# Shaping a minibinder against a Pseudonocardia STAS domain-containing protein

Target sequence: MTLAESAPMGIAVPAAGFYTITLRGSLDRVVGARLLRLVDARLQMAAYGHAVTRHVLLDVGGLDAVDPGGEAALRHAAHACDRRGITLDLVGAAAVGPHLGIGARQALARYRSFPDVPTAVAALTD

Starting binder, 72 residues: MSPNERRLAALMAEFKRLSREYKRIGGASNVPIETAIAVTLLRIVETVDKVAEERGVDPDALYRKVLRYLLH

Here is the predicted structure of the unmutated complex.
């Protein structure tokens, strides 16, 4: 295991109001459940005044695969954010798309995607 | 108490400490404190999975108990 490959999921706060979750490897049912826990925790933190969150970014540029369980988790995460008036957008979907199967590509294509986090932050903080 | 349970308890205490500090500064966006809280939460979620496996319990059930404690 290399250090670069040992972190399947990462977290960052790149700017005020932003929450970034970075995904690497496969987004399947198991990883999807963890993603949903992180999103749910962040949304509850915001609701109880433990954080300010207006935008969630999912950096998918490191994914090798997305299966139906991962697709479902992504839909659930996006829906949960939407119910709270919080945007959920992707980072890196266009760059990774050619390396994914057609179903995964189509699943990610349903979401707005930015090429990188700084671009997303600039666009969303207008 | 297992090593994972000790780690979980320590992470939960750190989360509470950081949350108190965040609230003291008015809850305004403070990227370093929010980053520390977010990283600590990721580590809590990861450690909950390990503790749940050790105990043979549903990780979602344990997660909900932990989160309730952290936010109240």
């Amino acid at each position: 295991m290399t250090l670069a490959e040992s972190a399947p999921m990462g977290i960052a706060v790149p700017a005020a109001g932003f929450y970034t979750i970075t995904l690497r490897g496969s987004l399947d049912r198991v990883v999807g459940a963890r993603l949903l826990r992180l999103v749910d925790a962040r949304l509850q933190m915001a609701a109880y005044g433990h954080a300010v969150t207006r935008h969630v970014l999912l950096d998918v540029g490191g994914l090798d695969a997305v299966d139906p369980g991962g697709e479902a988790a992504l839909r659930h995460a996006a829906h949960a954010c939407d119910r709270r008036g919080i945007t959920l957008d992707l980072v890196g979907a266009a760059a990774v798309g050619p390396h994914l199967g057609i179903g995964a590509r189509q699943a990610l294509a349903r979401y707005r995607s930015f090429p990188d986090v700084p671009t997303a932050v600039a666009a969303l903080t207008d | 108490m297992s090593p994972n349970e000790r780690r979980l308890a320590a992470l939960m205490a750190e989360f509470k400490r950081l949350s108190r500090e965040y609230k003291r500064i008015g809850g305004a966006s403070n990227v370093p404190i929010e980053t520390a809280i977010a990283v600590t939460l990721l580590r809590i979620v990861e450690t909950v999975d390990k503790v749940a496996e050790e105990r043979g319990v549903d990780p979602d059930a344990l997660y909900r108990k932990v989160l309730r404690y952290l936010l109240h």

The site on this STAS domain-containing protein combines a helical face, running from Arg34 to Tyr48, with strand residues such as Met9 and Ile11 and loops around Val13 and His50. All structures and outcomes described here are computed, not measured.

Each design alters the template, meaning the best binder so far. Substitutions always refer to the binder.

## 1. What does p.Leu42Phe do in helix 2?

The modelled interface improves, and this design becomes the template. Leucine rests against the target's Met9, Gly10, Ile11 and Leu38. Phenylalanine keeps Ile11 and Leu38 and here trades the others for Ala4, Glu5 and Ser6. The larger ring probably fills this mostly nonpolar patch better.

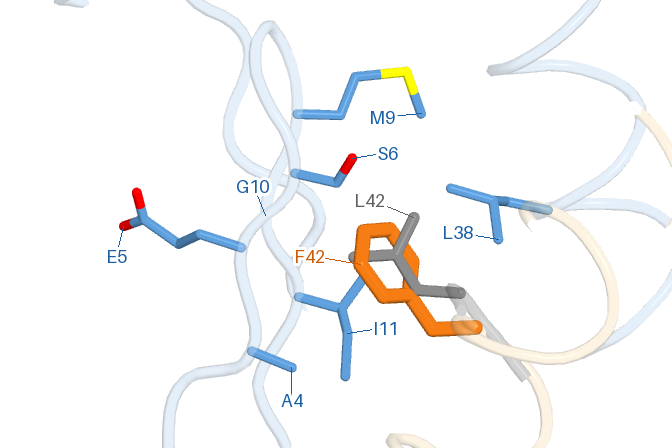
The p.Leu42Phe substitution near target Ile11 and Leu38, with the old side chain gray, the new one orange and target residues blue. Throughout, dashed lines are the polar contacts of just the one model drawn; the discussion ignores those that don't recur across predictions.

## 2. How does p.Ser29Gly fare in a loop?

It improves the modelled interface and is carried forward. Serine only grazes target Ala16, and glycine only grazes Ala16 and Val52, so contacts do not explain the gain. Glycine's backbone freedom may suit the loop.

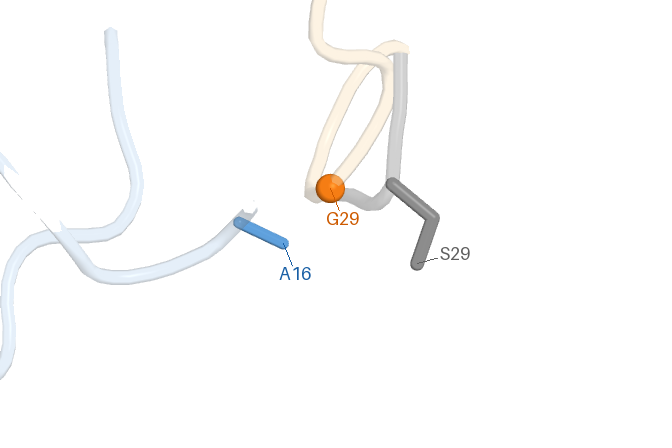
The p.Ser29Gly substitution beside target Ala16.

## 3. What follows from p.Phe42Glu?

The modelled interface deteriorates sharply, so phenylalanine stays. Glutamate still meets target Ile11 and Leu38 and hydrogen-bonds to the Met9 backbone, but loses the ring's wider packing, including Gly10 and Ala4 through Ser6. Placing a charge against nonpolar side chains is probably costly too.

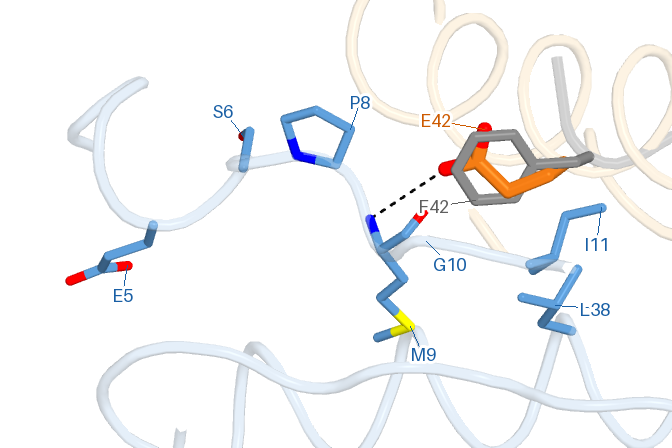
The p.Phe42Glu substitution near target Met9, Ile11 and Leu38.

## 4. Does p.Asp60Gln matter in helix 3?

The modelled interface stays about the same, and the template stands. Aspartate's salt bridge to target Arg37 gives way to a hydrogen bond and packing with that residue, apparently an even exchange.

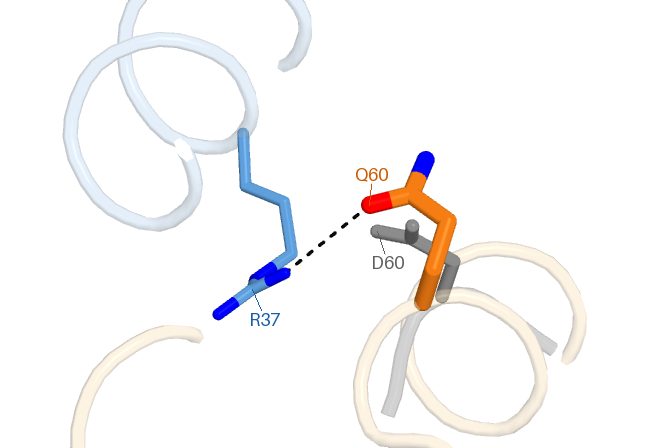
The p.Asp60Gln substitution beside target Arg37.

## 5. What happens with p.Leu41Met in helix 2?

The modelled interface improves, and methionine joins the template. Both side chains lie against target Ala41 and Met45, but flexible methionine may let the helices settle better. Consistent with this, binder Val45, Leu67 and Leu71 gain contact with target Leu38, Ala41 and Met45, respectively, although binder Ile37 eases away from Met45.

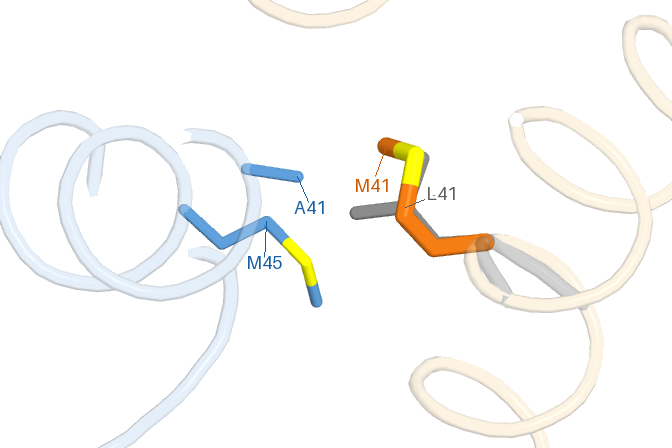
The p.Leu41Met substitution against target Ala41 and Met45.

## 6. What is the effect of p.Asp60Thr?

It leaves the modelled interface essentially unchanged and is not adopted here. Threonine replaces the salt bridge to target Arg37 with a hydrogen bond, again suggesting that a neutral polar partner suffices.

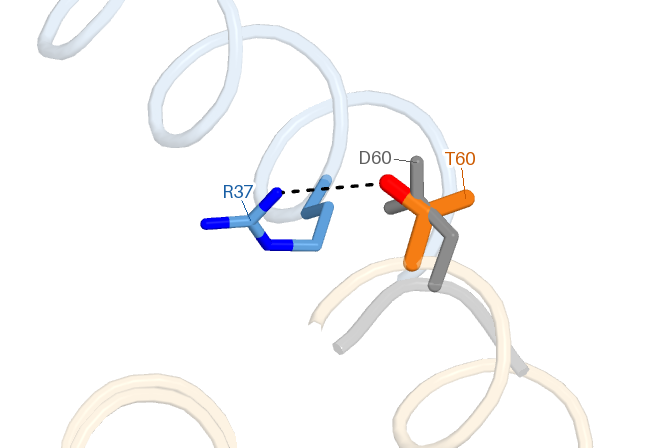
The p.Asp60Thr substitution beside target Arg37.

## 7. How do p.Ile37Leu, p.Asp60Thr and p.Tyr63Leu fare together?

Together they improve the modelled interface, and all enter the template. In helix 2, Leu37 brushes target Met45 and His50, as isoleucine does. In helix 3, Thr60 swaps the salt bridge for hydrogen bonding and packing with target Arg37. Leu63 also leans on Arg37, giving up tyrosine's contacts with target Asp40 and Ala41 and all its hydrogen bonds to the target.

Elsewhere, binder Phe15 gains contact with target Met45, binder Pro59 meets target Arg37, and binder Asp49 forms a salt bridge with target Arg34. The gain may reflect this wider settling. Since p.Asp60Thr alone is neutral and the others are not tested separately, no single substitution earns the credit.

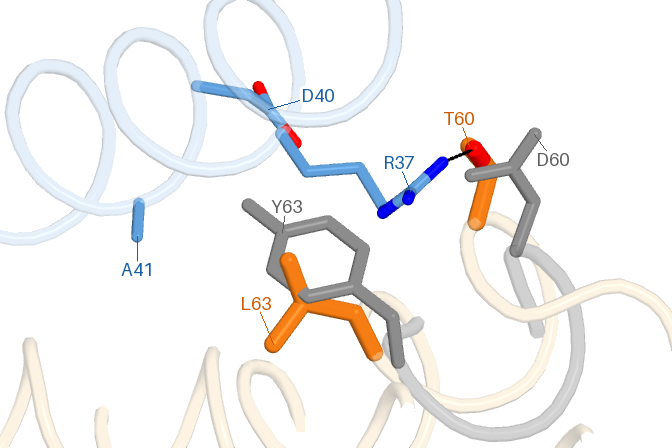
The p.Tyr63Leu and p.Asp60Thr substitutions near target Arg37, Asp40 and Ala41.

## 8. What does p.Leu71Phe do at the end of helix 3?

The modelled interface holds steady, and leucine stays. Both residues contact target Gln44, Met45, Tyr48 and His50, although phenylalanine loses a backbone hydrogen bond to His50. The extra bulk reaches no new partner.

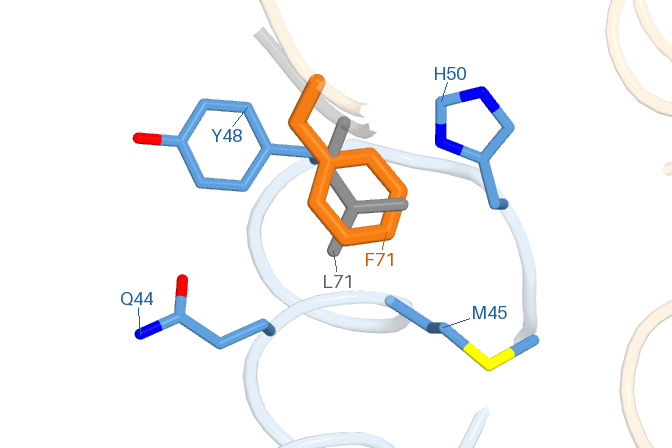
The p.Leu71Phe substitution among target Gln44, Met45, Tyr48 and His50.

## 9. Does p.Glu34Asn make a difference in helix 2?

Little changes in the modelled interface's quality, so the template keeps glutamate. Its contact with target Ala51 and hydrogen bond to the Val52 backbone fade to glancing contacts with asparagine, and binder Val31 leaves target Ala16. These loop interactions appear dispensable.

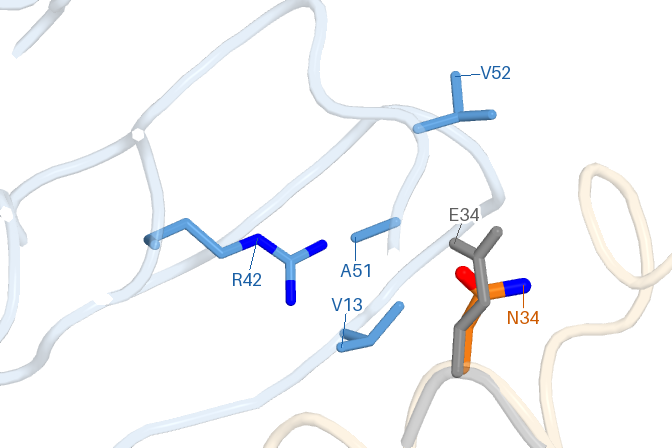
The p.Glu34Asn substitution near target Val13, Arg42, Ala51 and Val52.

## 10. What comes of p.Ser19Asn in helix 1?

The modelled interface is about as good as before, and serine remains. Asparagine preserves the hydrogen bond to target His50 and adds packing there, but binder Phe15 loses its own His50 contact, perhaps cancelling any benefit.

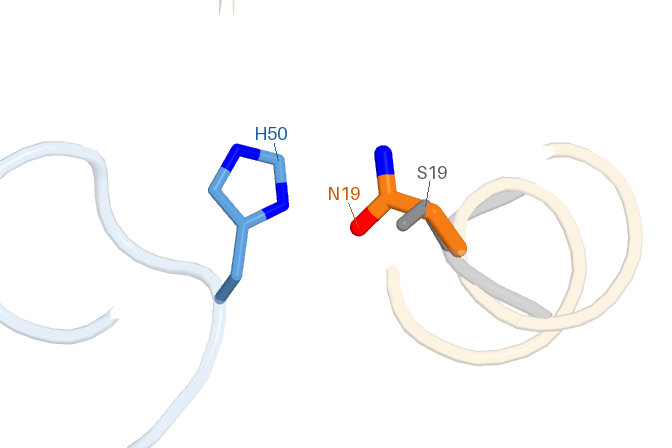
The p.Ser19Asn substitution beside target His50.

## 11. How does p.Leu37Lys play out?

The modelled interface neither improves nor deteriorates appreciably, and leucine is retained. Where leucine skims target Met45 and His50, lysine lies against both and hydrogen-bonds to His50's side chain and backbone. The cost of taking lysine out of water, or binder Phe15's lost contact with His50, may offset these additions.

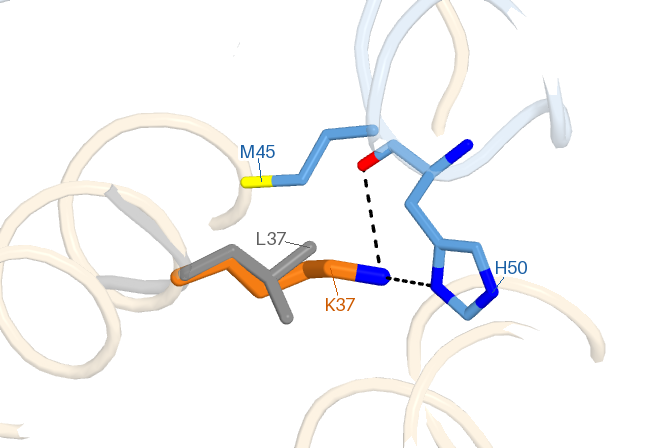
The p.Leu37Lys substitution near target Met45 and His50.

## 12. What does p.His72Leu change at the binder's tail?

The modelled interface remains comparable, leaving the template as it is. Leucine keeps histidine's packing against target Tyr48 but cannot make its hydrogen bond, which seems to contribute little.

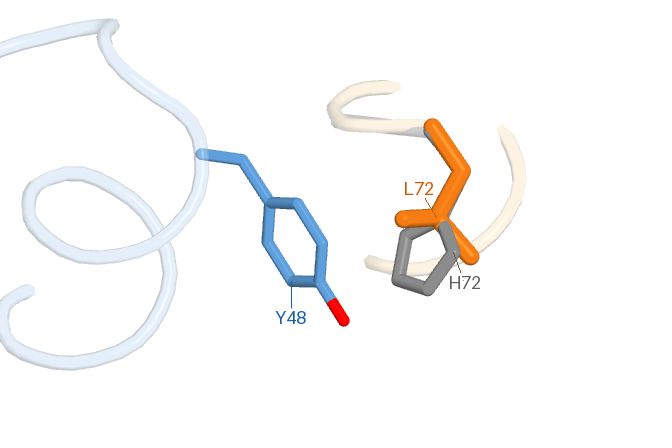
The p.His72Leu substitution beside target Tyr48.

## 13. What about p.Pro59Ser in helix 3?

This design leaves the modelled interface level and is not carried forward. Serine contacts target Arg37 just as proline does, so the rigid ring appears unnecessary.

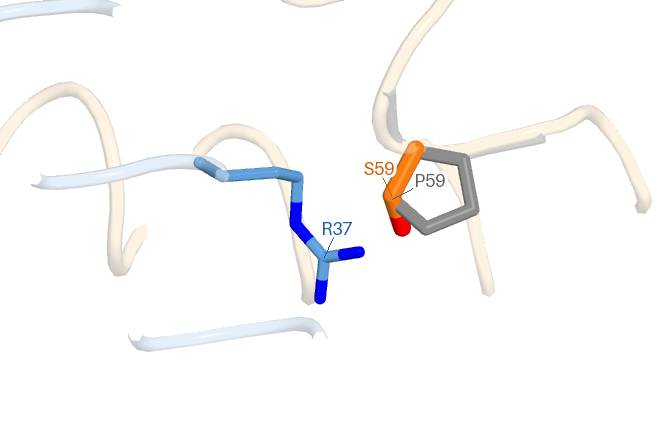
The p.Pro59Ser substitution beside target Arg37.

## 14. What do p.Thr35Glu, p.Met41Val and p.Leu70Phe do in combination?

The modelled interface deteriorates, and none is kept. In helix 2, Glu35 reaches target Leu3 and Val13, where threonine only grazes Val13. Val41 retains target Met45 but loses Ala41. In helix 3, Phe70 has no lasting target contact, whereas leucine lightly meets His50.

Binder Phe15, Val31 and Glu34 also lose packing with target Met45, Ala15 and Ala51, respectively. Short, branched valine may underfill methionine's space, but its effect cannot be separated from the others.

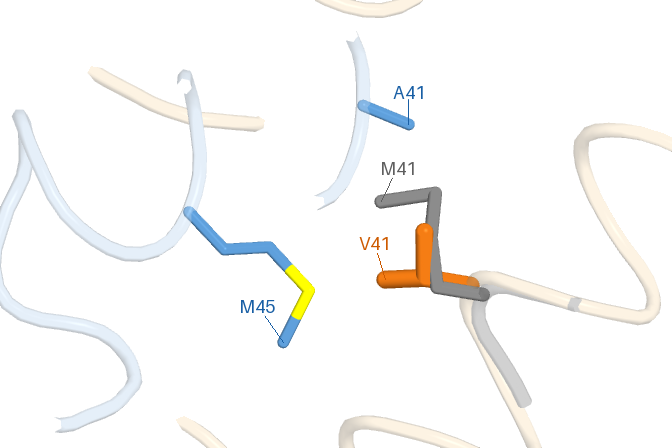
The p.Met41Val substitution near target Ala41 and Met45.

## 15. What results from combining p.Gly29Trp, p.Ala38Asp and p.Phe42Ala?

The modelled interface deteriorates greatly, and the template stands. Trp29 covers target Val13, Ala15 and Ala16, far more than glycine does, while binder Val31 loses both alanines and binder Phe15 loses target His50. In helix 2, Asp38 turns alanine's light contacts into packing with target Val13 and Tyr19 and a salt bridge to Arg42. Ala42 scarcely reaches target Ile11 and Leu38, and loses Met9 and Gly10.

Removing the ring and partly burying a charge plausibly outweigh the new contacts, though the individual contributions are unknown.

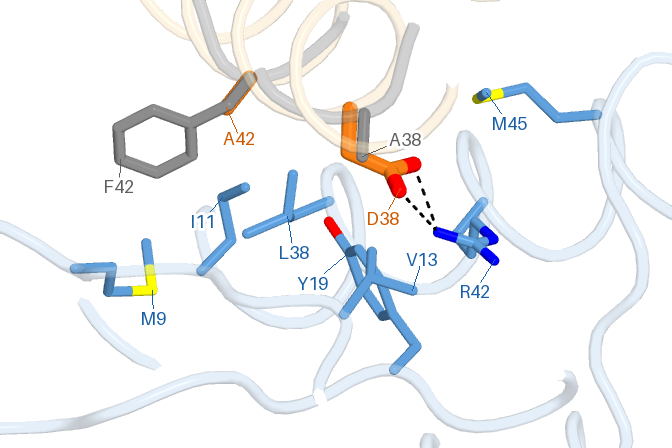
The p.Ala38Asp and p.Phe42Ala substitutions near target Ile11, Tyr19, Leu38 and Arg42.

## 16. How does p.Ser19Thr compare?

The modelled interface is much the same, so serine stays. Threonine exchanges the hydrogen bond to target His50 for packing, and binder Phe15 loses contact with that histidine. The hydrogen bond therefore seems optional.

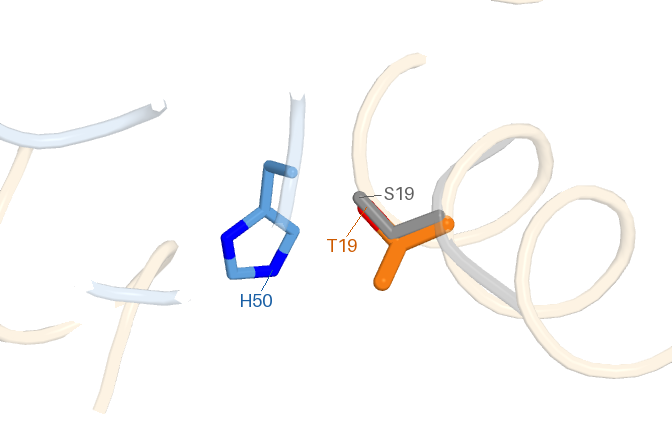
The p.Ser19Thr substitution beside target His50.

## 17. Where does p.Leu63Asp lead?

The modelled interface shows no clear gain or loss, and leucine remains. Aspartate replaces packing against target Arg37 with a salt bridge, and the backbone of binder Val45 gains a hydrogen bond to it. Binder Thr60 loses its hold on that arginine, which seems simply to change partners.

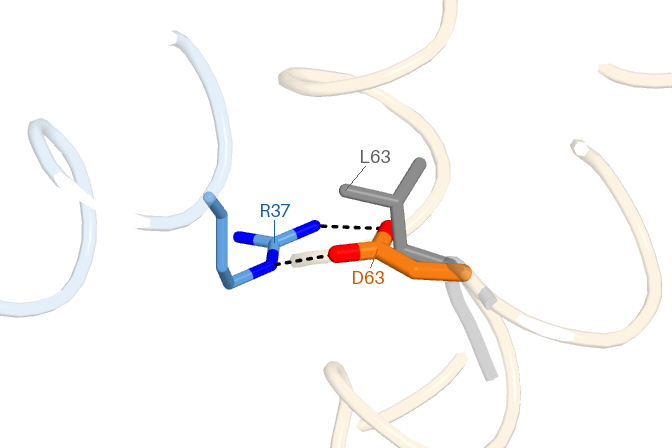
The p.Leu63Asp substitution beside target Arg37.

## Which design comes out ahead?

Design 7 is best overall, with a confidently predicted interface that improves greatly on the start. It carries p.Ser29Gly, p.Ile37Leu, p.Leu41Met, p.Leu42Phe, p.Asp60Thr and p.Tyr63Leu.

Final sequence: MSPNERRLAALMAEFKRLSREYKRIGGAGNVPIETALAVTMFRIVETVDKVAEERGVDPTALLRKVLRYLLH

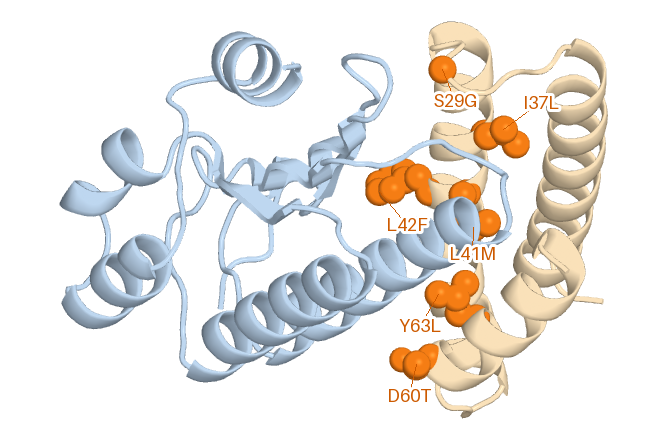
The whole final complex, with the target pale blue, the binder pale orange and side chains that differ from the start as orange spheres.

## What does this target want from a binder?

The predictions favor a nonpolar center on binder helix 2: a large aromatic residue at 42 against target Ile11 and Leu38, and methionine at 41 against target Ala41 and Met45. They also favor glycine at loop position 29, and binder Leu37, Thr60 and Leu63 as a set.

Around that center, binder Phe15, Leu67 and Leu71 cover the target from Ala41 to His50, while binder Asp49 pairs with target Arg34 and Arg37. Of these, only position 71 is varied, and it accepts phenylalanine. Binder positions 19, 34, 37, 59, 60, 63 and 72 tolerate the single substitutions tried, and new hydrogen bonds or salt bridges there bring no clear predicted gain.

The predictions disfavor glutamate at binder position 42 most directly. With less certainty, because the evidence comes from combinations, they also argue against shrinking 41 or 42, charging 38 or placing a bulky residue at 29.